Reworking a nanobody against an armadillo repeat protein: a review of the edits

Target, Armadillo repeat-containing protein 7 from Brachionus (possibly one domain of it): MFSTPGSLSKRTGKADLNRYAYLKELVQEYKSTNVSIEKKEQVLANLGNFAYDPINYEYFRRLNILDIFMENLLLFQENKNLNLKILHFSIAAICNLCLDPKNRDYLIKNNLANLIPNCLSIQPINENVEIVLNVLTIIVFLTENIEEGSNESVEETKCQILNFKNDRVNFKSLIYELSHSANKRISNLAFLILKNLNLT
Binder at the start, a nanobody: QVQLQESGGGLVQAGGSLRLSCAVSGITDNSAILYWYRQAPGKQRELVAIILEGLPPKYADSAKGRFTISRDNTKNTVYLQMDNLKPEDTAVYYCNAFYNGQQYWGQGTQVTVSS

Computed backbone of the complex, before any changes:
């Protein structure tokens, strides 16, 4: 459930530990030189849980937490230290953070949105449905014109999405294939992306 | 055949609340992308909220913090809870589904917020 103003006030009034300080500790733990893969997974899951609550988005920006998730997508693109759990937690967190237009703008302005469709290179699709759904949903959030008058950011977004790092033709072909998926959640998202990108 | 029917509109004073409902028929799974749109007199139709099963909902800036979209899969119904209503929320509110490559629209329900 998305937080309402009353719900947000109730939650922010209860901390013995400063919310910012706690998130900062999680970031420091994640970045420590000897952190285990299991601990990284735990920290990412915890950070992702805070991403559900919009009250935390400003803290996330001050701590550059979105960069942590995006770095994991870059590592997947480069095939370095691939860990599907870390990728999954990162993409799910990014999906939540993309509810906030400031976070969407950050991705576009820093030319980072092209990392999102690259995650669709994951195989096999039918064993990675949740990752695929989150990726497609982020693309929908980035390409839907939900805000009145939003046009230049959307156009730059389309450019970054279509500039799929390894093969622009491959992105079109992959989305067309996904629009015919037996998984209706996937096919509906893929159809919508084709419509939003004017690729019919 | 996919059909959408909105209800719950009406006249309300500024600061008040309304809950809109959209009964969805003809969709046998939870895969549709569901929306609320609104259209004020003389203005273009604008997106209010999006919901997809299992994923967080997304809101237009004008709706954030005041409106809540939700879905009851047992009743095949989508809701829009509107709190702290303002006169500028006066509009016809439409439910929309994107499903199997097609968009389906309801007939709309009037919401009028008096000052």
């Amino acid at each position: 459930m998305f937080s309402t103003p009353g719900s947000l006030s109730k939650r922010t009034g209860k901390a013995d530990l400063n919310r910012y300080a706690y998130l900062k500790e999680l970031v420091q733990e994640y970045k420590s030189t000897n952190v285990s893969i299991e601990k990284k997974e735990q920290v990412l899951a915890n950070l992702g849980n805070f991403a559900y609550d919009p009250i935390n988005y400003e803290y996330f920006r001050r701590l550059n937490i979105l960069d942590i998730f995006m770095e994991n997508l870059l590592l997947f693109q480069e095939n370095k230290n691939l860990n599907l759990k870390i990728l999954h937690f990162s993409i799910a967190a990014i999906c939540n953070l993309c509810l906030d237009p400031k976070n969407r703008d950050y991705l576009i302005k820093n030319n980072l949105a092209n990392l999102i469709p690259n995650c669709l290179s994951i195989q096999p699709i039918n064993e990675n449905v949740e990752i695929v759904l989150n990726v497609l949903t982020i693309i929908v959030f980035l390409t839907e014109n939900i805000e009145e008058g939003s046009n230049e950011s959307v156009e730059e977004t389309k450019c970054q999405i279509l500039n799929f790092k390894n093969d622009r033709v491959n992105f079109k072909s992959l989305i067309y294939e996904l629009s015919h998926s037996a998984n209706k959640r996937i096919s509906n998202l893929a159809f919508l992306i084709l419509k939003n990108l004017n690729l019919t | 055949q996919v059909q959408l029917q909105e209800s719950g509109g009406g006249l309300v004073q500024a600061g008040g609340s309304l809950r809109l409902s959209c009964a969805v028929s003809g969709i046998t799974d939870n895969s549709a992308i569901l929306y609320w749109y609104r259209q004020a007199p003389g203005k273009q139709r604008e997106l209010v909220a999006i919901i997809l099963e299992g994923l967080p909902p997304k809101y237009a800036d004008s709706a954030k913090g005041r409106f809540t979209i939700s879905r009851d899969n047992t009743k095949n119904t989508v809701y829009l809870q509107m709190d702290n209503l303002k006169p500028e929320d006066t509009a016809v509110y439409y439910c929309n589904a994107f499903y199997n490559g097609q968009q389906y629209w309801g007939q709309g329900t009037q919401v009028t917020v008096s000052s």

Both chains are numbered sequentially as shown, so the nanobody positions do not follow an antibody numbering scheme. Armadillo repeats are built from helices that stack into an elongated surface, and the site lies mostly on such helices. Its greasy part includes the target's L99, F141, I146, L189, F191 and L192. Beside these lie the basic K184, R185 and K195, the polar N188 and the acidic E144. In the starting model, S31 and I33 from the binder's first CDR loop and F98 and N100 from its third met the stretch from K184 to L192. The second CDR loop covered the area around L99, T137 and F141. Every structure here, and every verdict on tighter or weaker binding, was computed, not measured.

Trial 1 made the edit I33S in the first CDR loop. It came out behind in the prediction, and the reference stayed as it was. I33 had been packed against the target's N188, L189 and L192, whereas the model with S33 gave no reliable placement. Serine is small and polar, so it probably filled this greasy spot poorly.

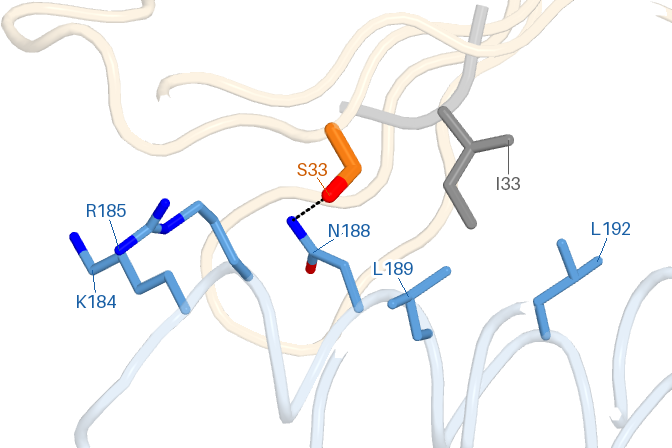
Close-up of I33S, with the old side chain in gray, the new one in orange and the target's K184, R185, N188, L189 and L192 in blue. Throughout, dashed lines are the polar contacts of just the one model drawn; the text goes by what most predictions agree on, which may be fewer bonds.

Trial 2 combined N30D in the first CDR loop with K58L in the second. The pair was favored by the calculation by a wide margin and became the reference. K58 had touched L99, F141 and I146 and bonded to the backbone of F141, but its positive charge sat near the target's R104. L58 kept the three greasy contacts and gave up the hydrogen bond. Removing the like charge may have helped, though residue 30 had no steady contact before or after, and the two edits were never separated.

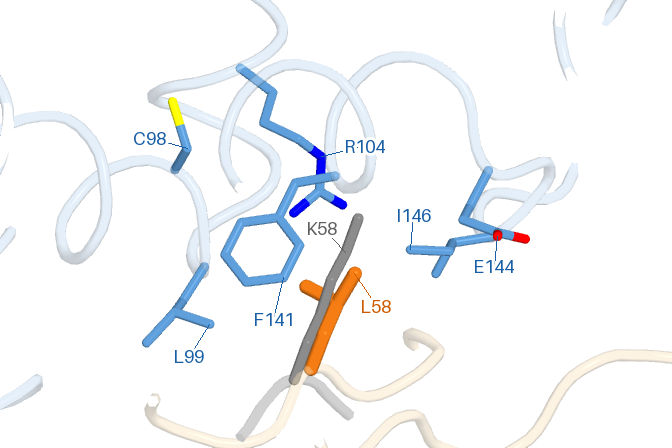
Close-up of K58L with the target's C98, L99, R104, F141, E144 and I146.

Trial 3 tested G101V in the third CDR loop. The variant was predicted to bind much more weakly, so the reference was kept. G101 had only grazed the target's N188 and F191, and V101 could not be placed with confidence. A likely reason is that the bulkier side chain had too little room there.

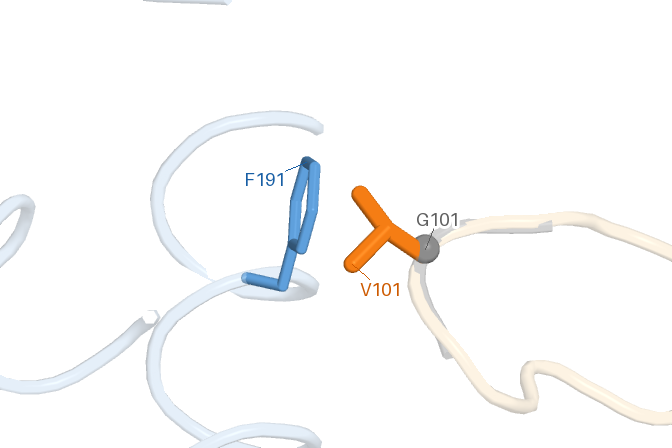
Close-up of G101V, laid onto the earlier design's pose, with the target's F191.

Trial 4 changed the first CDR loop with S31M. This was strongly disfavored by the calculation, and the reference did not change. S31 had touched K184 and R185 and hydrogen-bonded to N188 through both its backbone and its side chain. Methionine's side chain is larger and lacks serine's hydroxyl, which probably suited this polar, basic spot badly; the model offered no dependable pose for it.

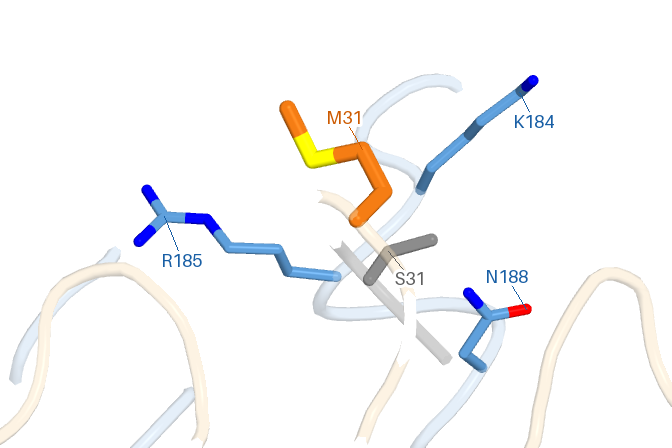
Close-up of S31M with the target's K184, R185 and N188.

Trial 5 put an acid in the second CDR loop with I50D. The edit was expected to hurt badly, and the reference stood. I50 had rested against the target's E144. An aspartate there would bring a second negative charge close to that glutamate, a plausible cause of the loss, although the variant's pose was too uncertain to show it.

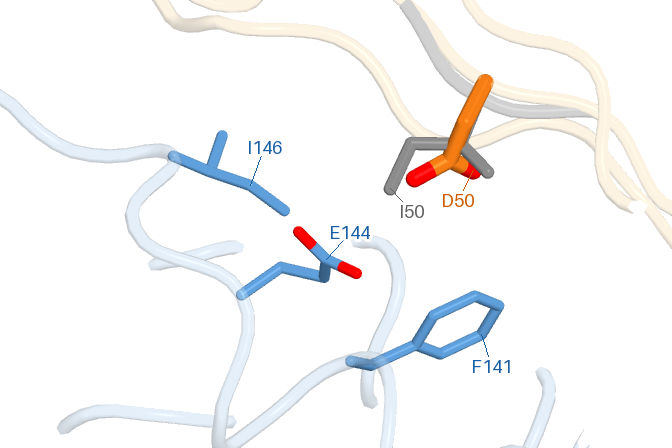
Close-up of I50D, laid onto the earlier design's pose, with the target's F141, E144 and I146.

Trial 6 made the edit N100Y in the third CDR loop. It came out behind in the prediction, and the reference was retained. The backbone of residue 100 still bonded to N188, but the binder shifted. D29 lost its salt bridge with K184, S31 its hydrogen bond to N188, and I33 its contact with N188. New contacts to R185 and F141 evidently did not make up for this; tyrosine's greater bulk may have forced the shift.

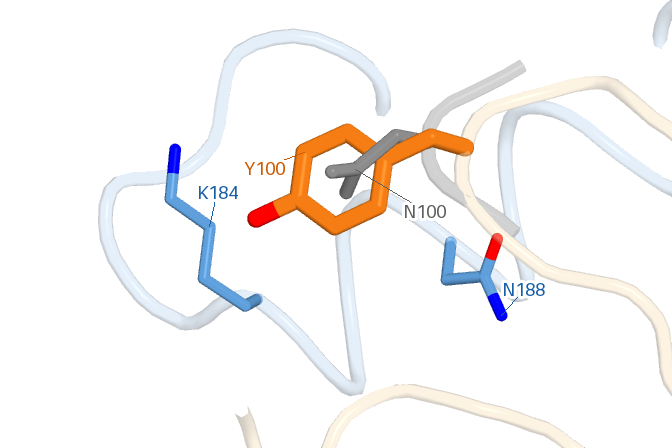
Close-up of N100Y with the target's K184 and N188.

Trial 7 removed a single hydroxyl with Y99F, also in the third CDR loop. The calculation disfavored it by a large margin, leaving the reference in place. Y99 had hydrogen-bonded to K184; F99 could not, and only brushed N188. D29's salt bridge with K184 vanished too, as did S31's contact with R185. The loss of polar contact with K184 probably mattered.

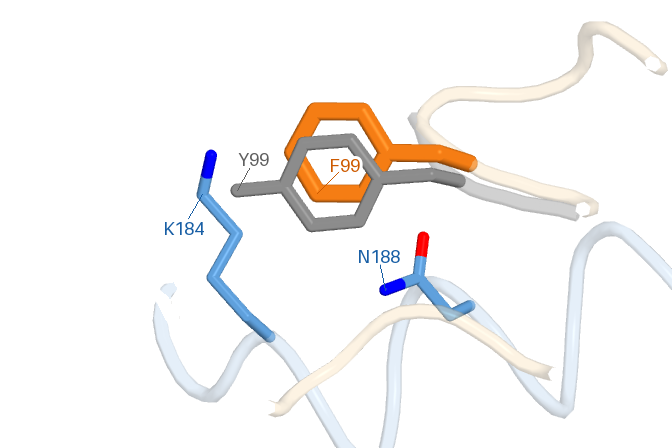
Close-up of Y99F with the target's K184 and N188.

Trial 8 returned to the first CDR loop with I33L. It was predicted to bind far more weakly, and the reference was unchanged. Leucine is as greasy as isoleucine and of the same size, so neither polarity nor volume accounts for the result. The different branching may matter against N188, L189 and L192, but with no trustworthy pose for L33 the contacts leave this open.

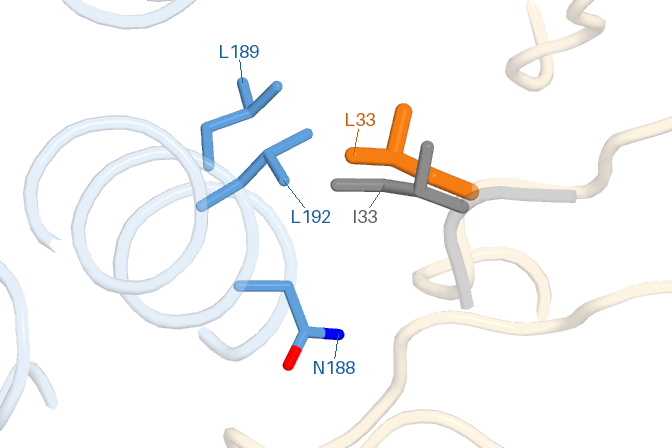
Close-up of I33L with the target's N188, L189 and L192.

Trial 9 paired D29K in the first CDR loop with L58I in the second. Together they fell far behind in the prediction, so the reference held. D29 had formed a salt bridge with K184, and a lysine there would set two positive charges against each other, which probably hurt. L58 had covered L99, F141 and I146; what isoleucine did there cannot be told apart from the charge reversal, and neither new residue was placed confidently.

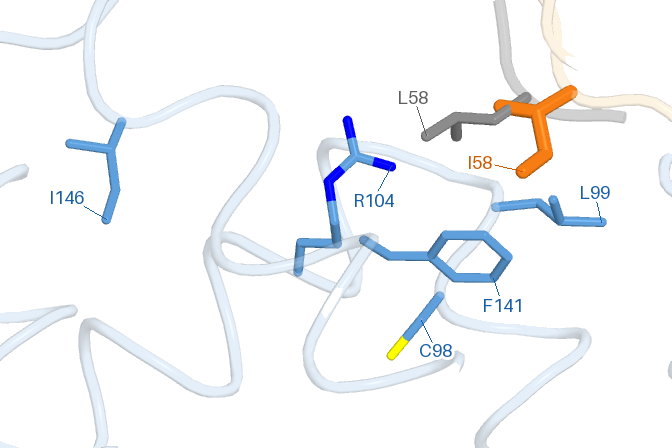
Close-up of L58I with the target's C98, L99, R104, F141 and I146.

Trial 10 made the edit P56R in the second CDR loop. It was favored by the calculation, and R56 was carried into the reference. P56 had touched only L99. R56 reached a different area, hydrogen-bonding to the target's N49 and lying against Y52. The pose shifted as well: D30 gained a salt bridge with R185, while I33 lost its contacts with N188 and L192. The longer, polar side chain's new contacts may explain the gain.

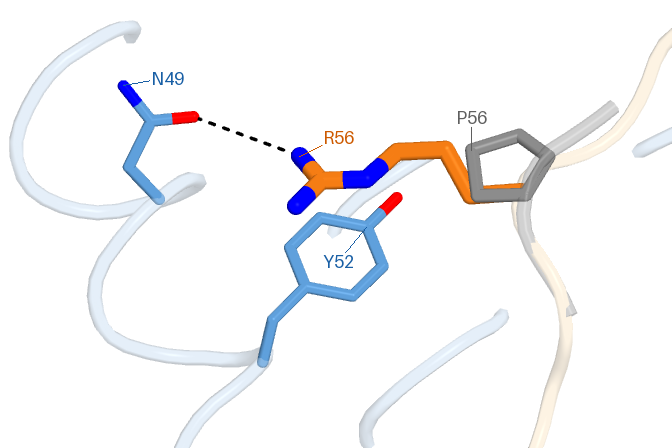
Close-up of P56R, the old binder laid onto the new pose, with the target's N49 and Y52.

Trial 11 combined S31T in the first CDR loop with L58Y in the second. The pair was expected to hurt severely, and the reference remained. T31 kept serine's contacts and added a side-chain hydrogen bond to N188, while Y58 still lay against L99, F141 and I146. D30 lost its salt bridge with R185, yet I33 regained N188 and L192. These contacts do not clearly explain so large a drop, nor show which edit caused it.

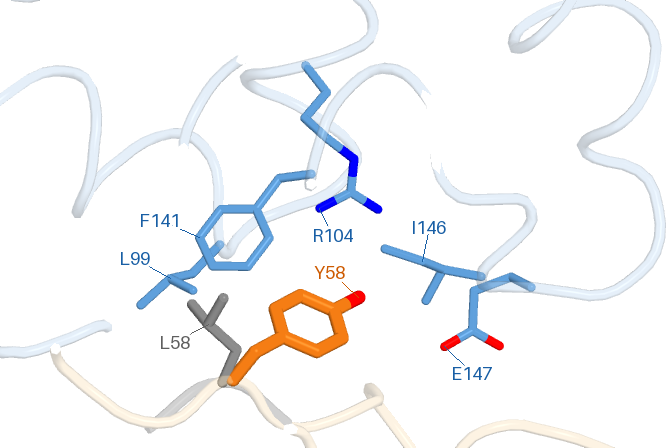
Close-up of L58Y, the old binder laid onto the new pose, with the target's L99, R104, F141, I146 and E147.

Trial 12 enlarged a small residue of the first CDR loop with A32L. It came out well behind in the prediction, and the reference was kept. Both A32 and L32 merely grazed N188, so the larger side chain gained nothing itself. Around it the pose moved, and the salt bridges from D29 to K184 and from D30 to R185 were lost. The added bulk probably disturbed this loop.

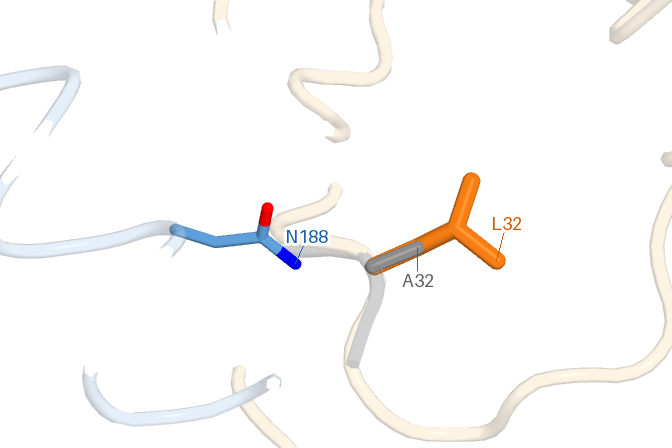
Close-up of A32L with the target's N188.

Trial 13 tested F98Y in the third CDR loop. The prediction was for weaker binding, and the reference did not move. The backbone bond to N188 survived, as did contact with N188 and L192, but the contact with K195 went. Tyrosine's extra hydroxyl may be less at home beside greasy residues such as L192.

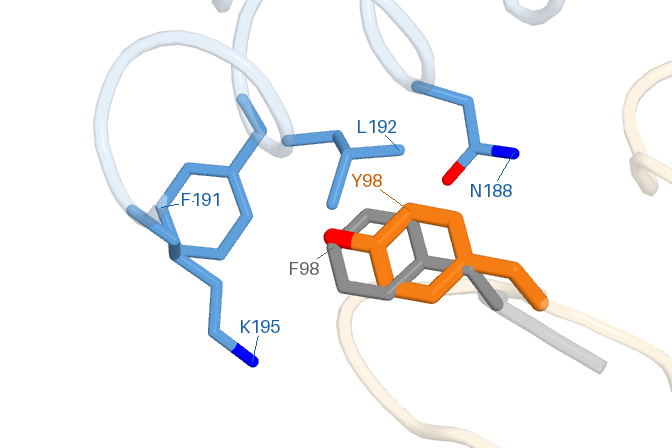
Close-up of F98Y with the target's N188, F191, L192 and K195.

Trial 14 made the edit Y59P in the second CDR loop. It was disfavored by a wide margin, so the reference stayed. Y59 had scarcely met L99, and P59 did reach the target's P54. Nearby, however, L52 and E53 lost contact with R185, and L55 lost T137. Proline is rigid and may have disturbed the loop.

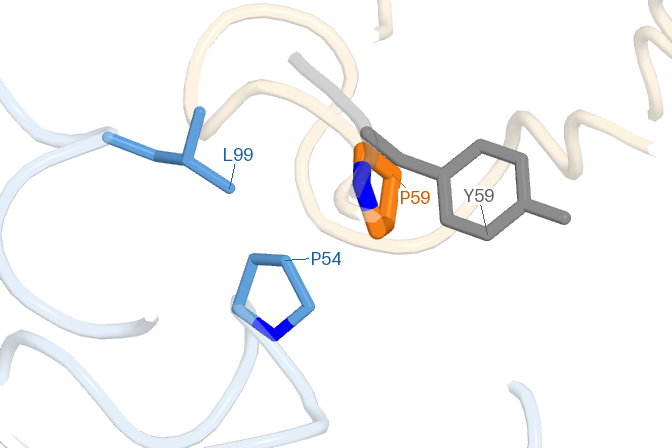
Close-up of Y59P with the target's P54 and L99.

Trial 15 changed the second CDR loop with L55R. The edit came out ahead in the prediction and entered the reference. L55 had packed against L133, N134 and T137. R55 kept the last two and added a hydrogen bond to N134, a polar partner leucine could not use. That probably helped, despite the positive charge of R185 nearby. In the shifted pose, D30 lost its salt bridge with R185, while S31 and I33 regained contacts with N188.

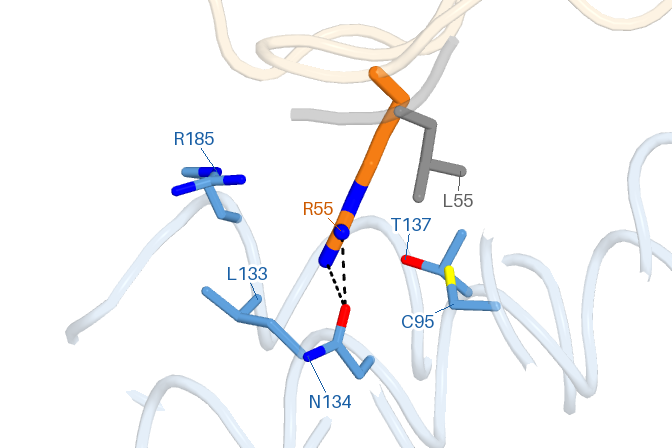
Close-up of L55R, the old binder laid onto the new pose, with the target's C95, L133, N134, T137 and R185.

Trial 16 made the edit F98Y again, now on the changed reference. This time it was predicted to bind much more weakly, and F98 was kept. Y98 held all of phenylalanine's contacts, with F191, L192 and K195, and even bonded to the backbone of F191. The contacts therefore do not explain the loss; a hydroxyl placed among greasy neighbors remains a possible cost.

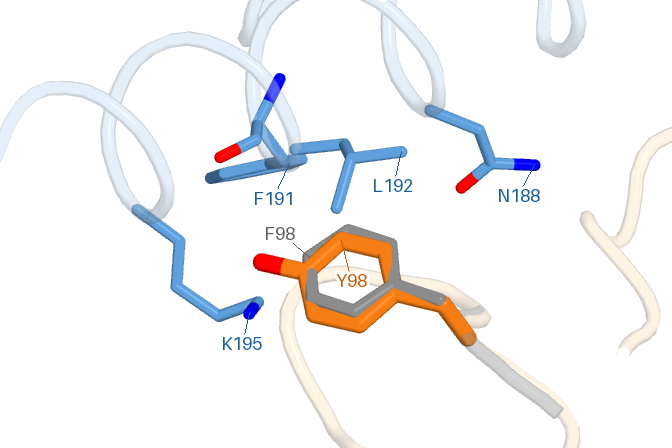
Close-up of F98Y on the later reference, with the target's N188, F191, L192 and K195.

Trial 17 joined L52F in the second CDR loop with Y99D in the third. The pair was disfavored by the calculation, and the reference stood. F52 touched V140, F141 and L189 where L52 had touched F141 alone, and D99 formed a salt bridge with K184 and a hydrogen bond to N188. Only Y35's packing against E144 was lost. The visible gains do not account for the result, and the edits cannot be judged separately.

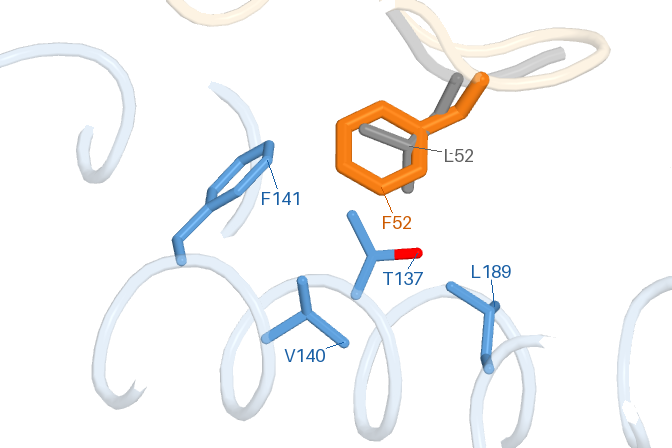
Close-up of L52F with the target's T137, V140, F141 and L189.

The overall best was therefore the reference set in trial 15, carrying N30D, L55R, P56R and K58L. It was predicted to bind far more tightly than the starting nanobody.

Final design: QVQLQESGGGLVQAGGSLRLSCAVSGITDDSAILYWYRQAPGKQRELVAIILEGRRPLYADSAKGRFTISRDNTKNTVYLQMDNLKPEDTAVYYCNAFYNGQQYWGQGTQVTVSS

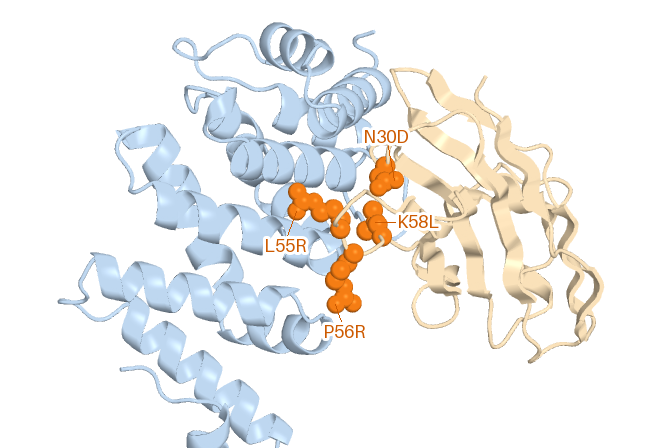
The whole final complex, with the target in pale blue, the binder in pale orange and the side chains that differ from the start as orange spheres.

For this target, the predictions favor a greasy center with polar and charged contacts around it. I33 should stay isoleucine against N188, L189 and L192, since both serine and leucine fared worse. F98 should stay phenylalanine beside F191 and L192, as tyrosine lost twice. At position 58, leucine suits L99, F141 and I146, though every edit there came with another. I50 should not become an acid facing E144.

Around K184 and N188, the predictions favor keeping S31, Y99 and N100. Phenylalanine at 99 lost on its own; aspartate there and threonine at 31 were tested only in losing pairs. An acid at 29 suits K184, while a lysine is best avoided, with the same caution about pairing. On the other flank, arginine was favored at both 55, where it meets N134, and 56, which in the final model bonds to the backbone of Y52. Bulk at A32 and G101, and proline at 59, are best avoided.